# A minibinder against a HAD family hydrolase

The starting design is a small helical protein of 63 residues, with no settled position on its target, a HAD family hydrolase from a Dehalococcoidia bacterium. All structures and binding outcomes here come from prediction, not measurement.

Target sequence: MTRYQHIIWDWNGTLLDDREVVVRVMNGFLAERSLPPLTEERYRRIFDFPVRRYYEALGFDLAAEPFADLALRWAAAYGASWQTGKLRAGARETLEALSTAGVTHSVLSAAEQSLLYEQAAHFGLDDAIGAFIGIDDHHAESKLEHGRRWLAAAAVDPAHTVMIGDTTHDYEVGRALGVDVVLFADGHHALDRLKPLGVPLIHTLPEVVALIGPTALAPGVTKR

Starting binder: MESFWEELYNMSPEEQRRKMRKIIEKYKDGGGSSRPMDDDEVDMLFYFANSSVFFELLEELEE

A model of the two together, with the target as the first chain:
Amino acid sequence: MTRYQHIIWDWNGTLLDDREVVVRVMNGFLAERSLPPLTEERYRRIFDFPVRRYYEALGFDLAAEPFADLALRWAAAYGASWQTGKLRAGARETLEALSTAGVTHSVLSAAEQSLLYEQAAHFGLDDAIGAFIGIDDHHAESKLEHGRRWLAAAAVDPAHTVMIGDTTHDYEVGRALGVDVVLFADGHHALDRLKPLGVPLIHTLPEVVALIGPTALAPGVTKR
Amino acid sequence: MESFWEELYNMSPEEQRRKMRKIIEKYKDGGGSSRPMDDDEVDMLFYFANSSVFFELLEELEE
């Protein structure tokens, strides 16, 4: 038996390498306001909740410019740009190796459900992952609430499940779901922010195979 | 004291929608007081910015 039988993957910043897209979209808005550009390195250091402080650190004046309007425009710009993102290096190989070893996969994302499906198909992962769980279009439900319902319906054993994400929020979601957490250190959050959480860190996706992969899944002798 | 994430995760979808409506109404009316959104209000809008609920509420309140 493997240590883990199921992996819950985060999407943005983990399987989907969209950091360059996110920063480029933000730089468009900064340039419109004659504000200093954002680097990917700075993004990883300062992007966090509460996001009001992130926007103010970038120079937005949220008292003068309503955040709801910014959010709508940002969503539209990201929607026009995400196709230029990349699948995370090693993602497909990692998923396939673990599937061959009997591990099942799901994606849990704060992305809207129909966008999540579109992105998964665009990057060629729609056949590699058993379930994509995004936000319901008609209800304001959190990533955690969707994950709870899916885990219950799928009868996935939390004690043999690991969540892999790239932010401190993914850590909180995994803990609240009652599953183990591994964090990917080259996503949206900088390594220095993830280290204090005390969970395993990976720097490439293929490292997951070593943590939970084929040597743990090989039964004893199947030939004599 | 609960964090923003704990409070959010304990809300039903109906409660989340009601909170979103109140935030958008407060913002759309200009507040009268010119008071800026607090951290939780901004985080709430950010978290749901790509959802149809956010778009639907904006349309409802513009009419």
């Amino acid at each position: 038996m493997t240590r883990y039988q199921h992996i819950i993957w985060d999407w943005n910043g983990t399987l989907l390498d969209d950091r360059e897209v996110v920063v480029r979209v933000m730089n468009g808005f900064l340039a419109e306001r004659s504000l200093p550009p954002l680097t990917e390195e700075r993004y990883r250091r300062i992007f966090d909740f509460p996001v009001r402080r992130y926007y103010e650190a970038l120079g937005f004046d949220l008292a003068a410019e309503p955040f709801a309007d910014l959010a709508l425009r940002w969503a539209a710009a990201y929607g026009a740009s995400w196709q230029t993102g990349k699948l995370r290096a090693g993602a497909r190989e990692t998923l396939e190796a673990l599937s061959t070893a009997g591990v099942t996969h799901s994606v849990l994302s704060a992305a809207e459900q129909s966008l999540l499906y579109e992105q998964a198909a665009h990057f060629g992962l729609d056949d590699a992952i058993g379930a994509f769980i995004g936000i319901d279009d008609h209800h304001a439900e959190s990533k955690l609430e969707h994950g709870r319902r899916w885990l219950a319906a799928a009868a996935v054993d939390p004690a043999h499940t690991v969540m892999i994400g790239d932010t401190t929020h993914d850590y909180e979601v995994g803990r609240a779901l009652g599953v183990d957490v591994v964090l990917f250190a080259d996503g949206h959050h900088a390594l220095d922010r993830l280290k204090p959480l005390g969970v395993p860190l990976i720097h490439t996706l293929p490292e997951v195979v070593a943590l939970i992969g084929p040597t743990a899944l090989a039964p004893g002798v199947t030939k004599r | 004291m609960e964090s923003f994430w704990e409070e959010l995760y304990n809300m039903s979808p109906e409660e989340q929608r009601r909170k979103m409506r109140k935030i958008i109404e407060k913002y759309k009316d200009g507040g009268g007081s010119s008071r800026p959104m607090d951290d939780d209000e901004v985080d709430m809008l950010f978290y749901f910015a790509n959802s149809s609920v956010f778009f639907e509420l904006l349309e409802e309140l513009e009419e």

## Helices 1 and 3

The first design changes the binder's valine 42 to glutamate in helix 3, where the unsettled pose leaves no contacts to assign. On this prediction, binding is far stronger, and the design becomes the current lead. Glu42 forms a salt bridge with target Arg52 and rests against Phe67. Pairing opposite charges probably helps fix the binder in place.

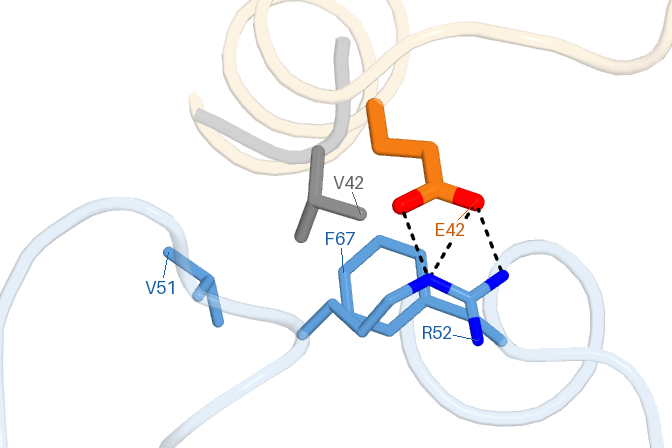
Valine 42 to glutamate near target Val51, Arg52 and Phe67, with the old side chain gray, the new one orange and target residues blue. Throughout, dashed lines are the polar contacts of just the one model drawn; only those that persist from model to model count as bonds in the text.

Next comes tyrosine 9 to phenylalanine in helix 1. The tyrosine lies against target Ala110, Lys143, His169 and Val173, and hydrogen-bonds to Lys143 and His169. The variant is predicted to associate about as readily as the current lead, which stays. Phe9 loses those side-chain bonds but keeps the packing and backbone bonds, so the hydroxyl seems dispensable.

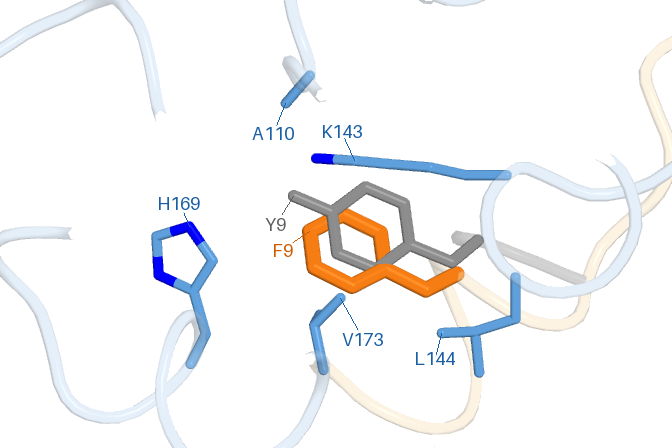
Tyrosine 9 to phenylalanine beside target Lys143, His169 and Val173.

Asparagine 10 to glutamate alters a neighbor that only grazes target Ser142 and Leu144. Predicted affinity falls, and the replacement is dropped. Glu10 makes the same faint contacts, while elsewhere binder Asp39 loses its salt bridge to target Arg53 and binder Glu56 nears the like-charged target Asp137. The local contacts do not explain the decline.

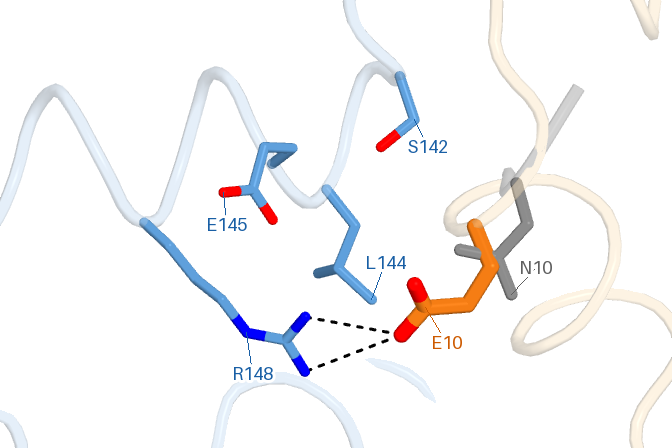
Asparagine 10 to glutamate near target Ser142 and Leu144.

Phenylalanine 46 to histidine changes a helix 3 ring that sits against target Phe47, Phe49 and Val51. With histidine introduced, binding is expected to weaken, so Phe46 stays. His46 touches Val51 and Trp74 but neither phenylalanine. A smaller, polar ring probably suits this hydrophobic patch less well.

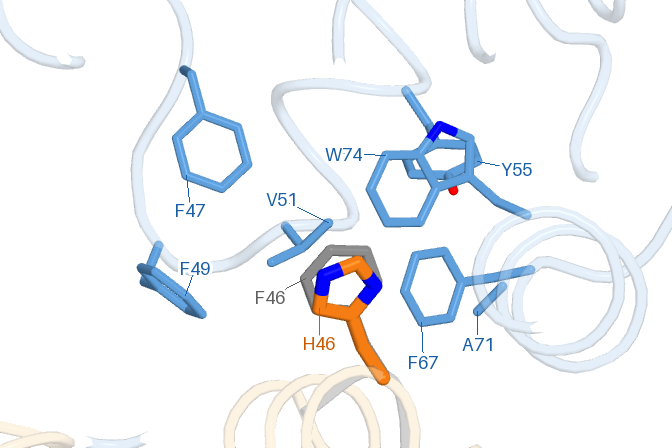
Phenylalanine 46 to histidine among target Phe47, Phe49, Val51 and Trp74.

## Helices 2, 3 and 4

One design combines tyrosine 27 to tryptophan, glutamate 42 to arginine and alanine 49 to serine. Tyr27, in helix 2, touches target Ala68 and Leu72 and hydrogen-bonds to Asp69. Glu42 pairs with Arg52, and the loop residue Ala49 brushes Leu72 and Ala75. Under these replacements, modelled binding is far worse, and none is kept. No reliable pose remains. Repulsion between binder Arg42 and target Arg52 is plausible, but the three effects cannot be separated.

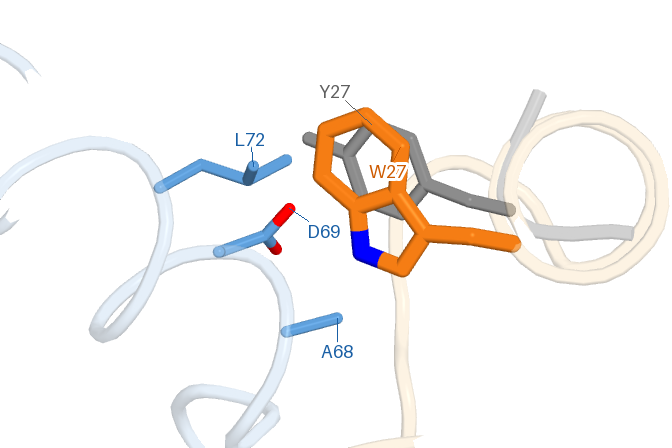
Tyrosine 27 to tryptophan near target Ala68, Asp69 and Leu72, with the variant laid onto the earlier pose.

Serine 52 to arginine, in helix 4, replaces a residue hydrogen-bonded to target Glu112. The prediction leaves binding essentially unchanged, and the serine stays. Binder Arg52 leans on Glu112 and hydrogen-bonds to target Ser114, apparently an even trade.

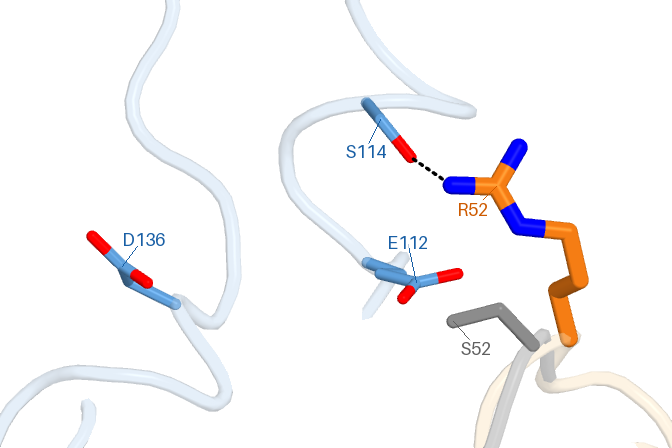
Serine 52 to arginine beside target Glu112 and Ser114.

Phenylalanine 46 to tyrosine, tyrosine 47 to glutamate and serine 52 to alanine come together. Phe46 occupies the hydrophobic patch, Tyr47 touches target Ile135 and hydrogen-bonds to the Ala110 backbone, and Ser52 bonds to Glu112. This variant is predicted to associate far less readily and is set aside. Its placement is uncertain. Polar groups entering hydrophobic surroundings may be responsible, though no replacement is isolated.

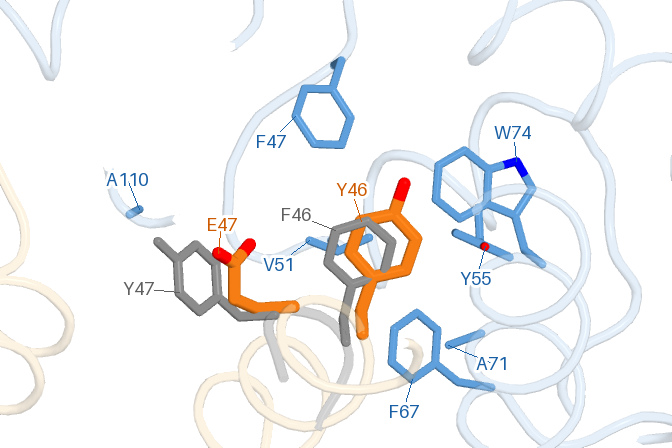
Phenylalanine 46 to tyrosine and tyrosine 47 to glutamate near target Phe47, Val51 and Ala110, with the variant laid onto the earlier pose.

Aspartate 43 to valine changes a helix 3 residue that lies against target Phe49 and Pro50 and hydrogen-bonds to the Val51 backbone. Computed affinity drops sharply, so Asp43 stays. The binder loses its defined pose. Valine's side chain cannot hydrogen-bond, which suggests that the link to the target's backbone is an anchor.

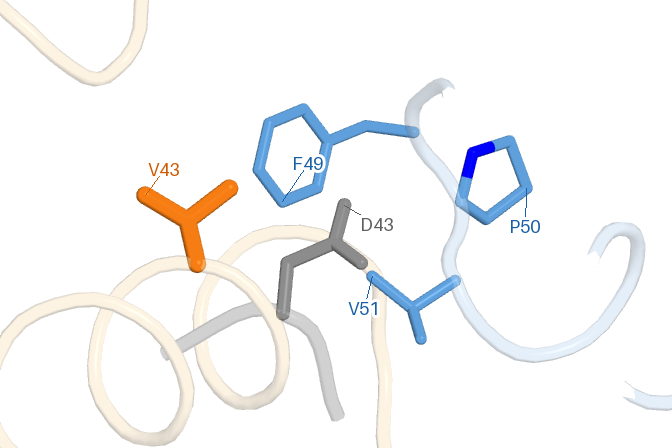
Aspartate 43 to valine beside target Phe49, Pro50 and Val51.

## Position 9 and the approach to helix 3

Tyrosine 9 to tryptophan enlarges the ring lying against target Ala110, Lys143, His169 and Val173. Binding is expected to stay about the same, and the current lead stands. Trp9 gives up Ala110 and several hydrogen bonds but packs against Lys143, Leu144, His169 and Val173. The site seems to accept various aromatic rings.

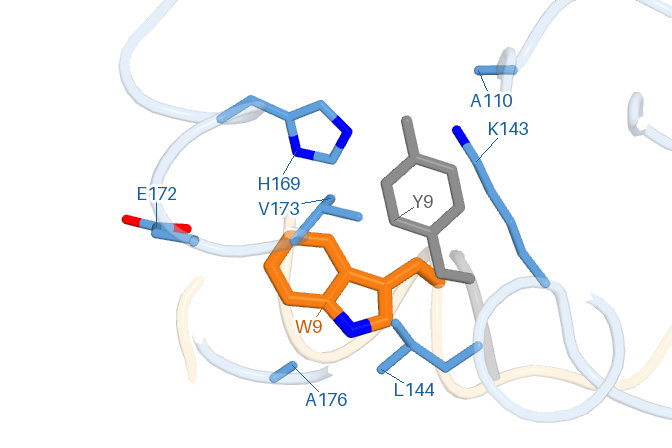
Tyrosine 9 to tryptophan among target Lys143, Leu144, His169 and Val173.

Methionine 37 to isoleucine alters a loop residue that just reaches target Ala68. Modelled binding is worse, so the methionine stays. Ile37 has no consistent target contact, and the salt bridge from binder Asp39 to target Arg53 disappears. The branched side chain may shift the loop leading into helix 3.

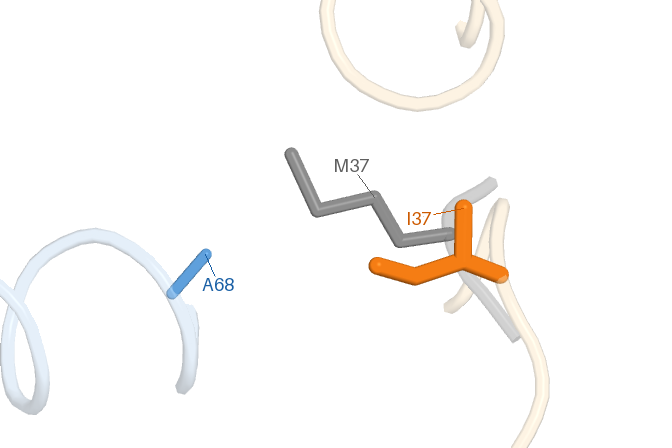
Methionine 37 to isoleucine near target Ala68.

Glutamate 42 to alanine removes the side chain that meets target Arg52 and Phe67. On this prediction, binding is far weaker, and Glu42 stays. Like valine before it, alanine yields no settled pose, so a hydrophobic residue apparently cannot stand in for the acid.

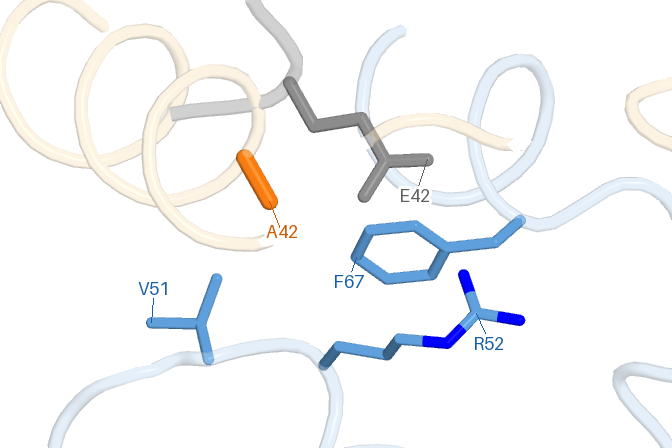
Glutamate 42 to alanine near target Arg52 and Phe67.

## The helical face and adjoining loops

Tyrosine 9 to phenylalanine returns, with proline 13 to serine and tyrosine 47 to isoleucine. Tyr9 sits by target Lys143 and His169, Pro13 in helix 2 touches His139 and Ala140, and Tyr47 meets Ala110 and Ile135. The variant is predicted to associate more readily and becomes the current lead. Phe9 now reaches target Leu108 and Ser109, Ser13 hydrogen-bonds to the backbones of Asp136 and His139, and Ile47 rests on Phe49. Phe9 alone made little difference, so the gain probably involves the other replacements or the combination.

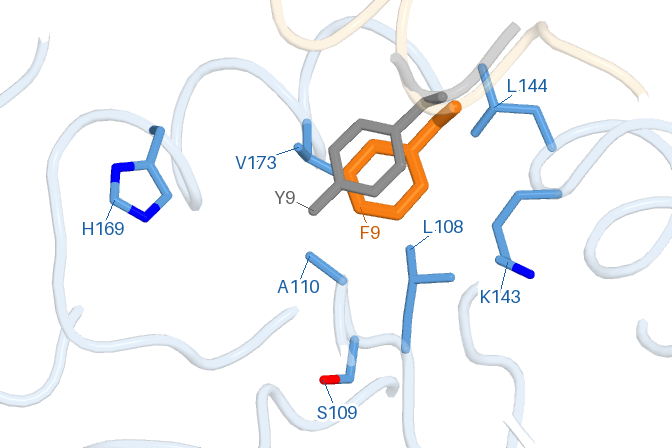
Tyrosine 9 to phenylalanine among target Leu108, Ser109, Ala110 and Lys143.

Asparagine 50 to glycine trims a loop residue that skims target Ala75, Tyr78 and Glu112. Predicted affinity rises, making this the current lead. Gly50 itself hardly touches the target, but binder Trp5 gains target Ala110 and binder Ser13 bonds to target Asp137, while a few other contacts lapse. Glycine's flexibility may let the helices settle differently.

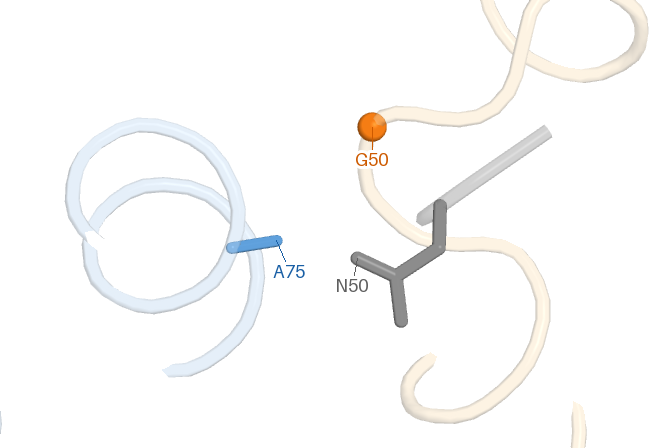
Asparagine 50 to glycine near target Ala75, with the old binder laid onto the new pose.

Tryptophan 5 to phenylalanine shrinks a helix 1 ring touching target Phe49, Ala110 and His169. Binding is expected to change little, and Trp5 stays. Phe5 loses Ala110, but binder Phe4 gains target Phe49, perhaps compensating.

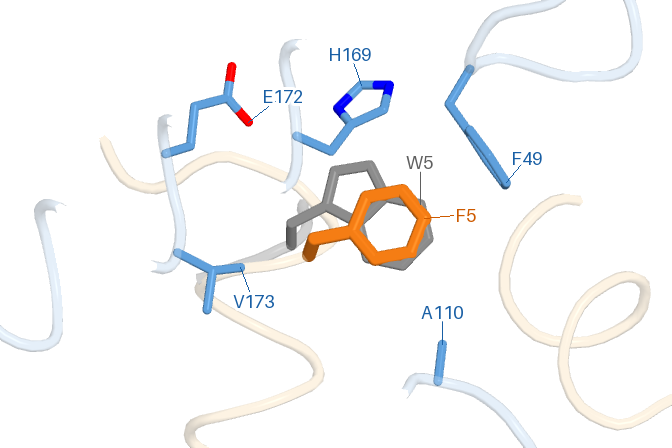
Tryptophan 5 to phenylalanine near target Phe49, Ala110 and His169.

Arginine 35 to lysine changes a loop residue with no lasting target contact. Modelled binding is essentially unaffected, and Arg35 stays. Lysine keeps the charge and likewise stays clear of the target, which probably explains the tie.

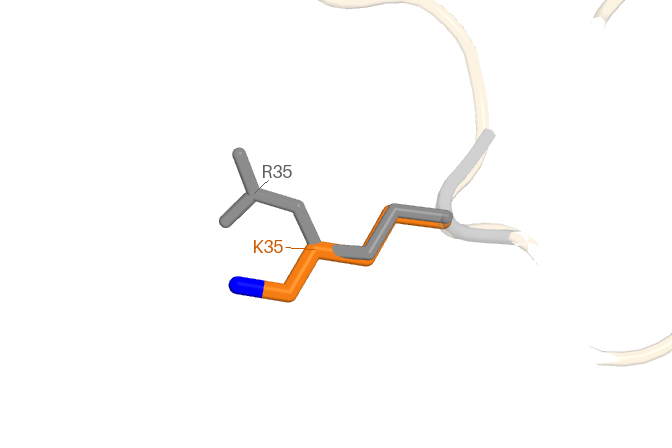
Arginine 35 to lysine, with no target residue close enough to draw.

Asparagine 10 to glutamate is now tried in the current lead, where Asn10 still grazes target Ser142 and Leu144. On this prediction, binding is about the same, and Asn10 stays. Glu10 touches Leu144 and forms a salt bridge with target Arg148 but also approaches Glu145, so attraction and repulsion may cancel. Given the earlier decline, its effect seems to depend on the surrounding design.

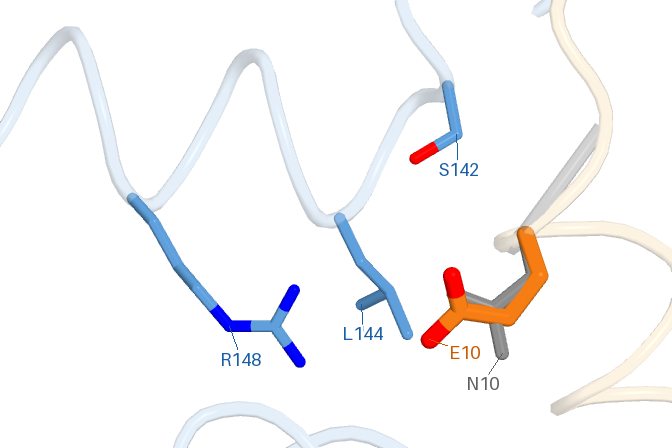
Asparagine 10 to glutamate near target Ser142, Leu144 and Arg148.

Phenylalanine 9 to leucine is combined with glutamine 16 to tyrosine and aspartate 43 to phenylalanine. Phe9 nestles between target Ala110 and Leu144, while Gln16 in helix 2 and Asp43 hydrogen-bond to the backbones of target Asp136 and Val51, respectively. The variant is predicted to associate far less readily and is dropped. No dependable pose emerges. Losing Asp43 could suffice, as the valine result suggests, but the others may contribute.

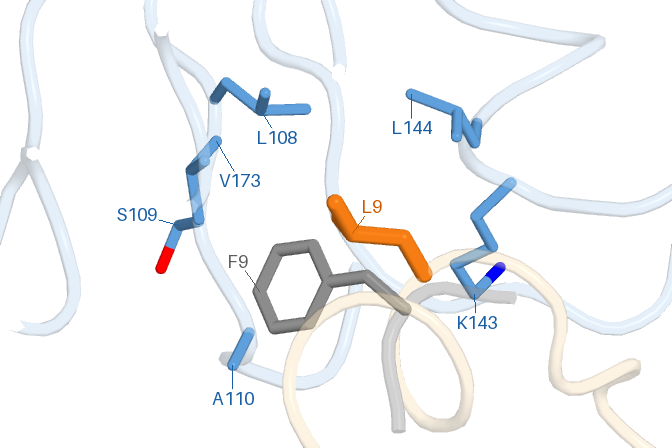
Phenylalanine 9 to leucine among target Leu108, Ala110, Leu144 and Val173.

## The whole interface

The best design carries Phe9, Ser13, Glu42, Ile47 and Gly50. It has a well-defined modelled interface and is predicted to bind far better than the start.

Final binder: MESFWEELFNMSSEEQRRKMRKIIEKYKDGGGSSRPMDDDEEDMLFIFAGSSVFFELLEELEE

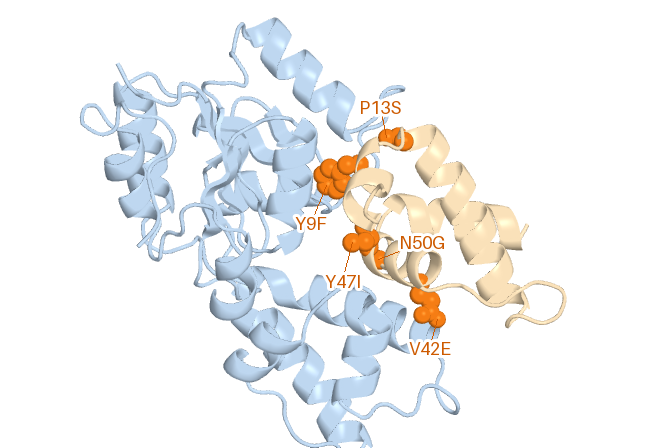
The final complex, with the target pale blue, the binder pale orange and side chains that differ from the start as orange spheres.

The predictions favor three features on binder helix 3: glutamate at 42 facing target Arg52, aspartate at 43 bonding to the Val51 backbone, and phenylalanine at 46 against target Phe47, Phe49, Val51, Phe67 and Trp74. On helix 1, aromatic rings suit positions 5 and 9, with some freedom in size. Glycine is favored at 50, while Ser13 and Ile47 are supported only together with Phe9.

The predictions argue against small hydrophobic residues at 42 or 43, histidine at 46 and isoleucine at 37. Added charges at 10 and 52 bring no predicted gain, even when they make new contacts.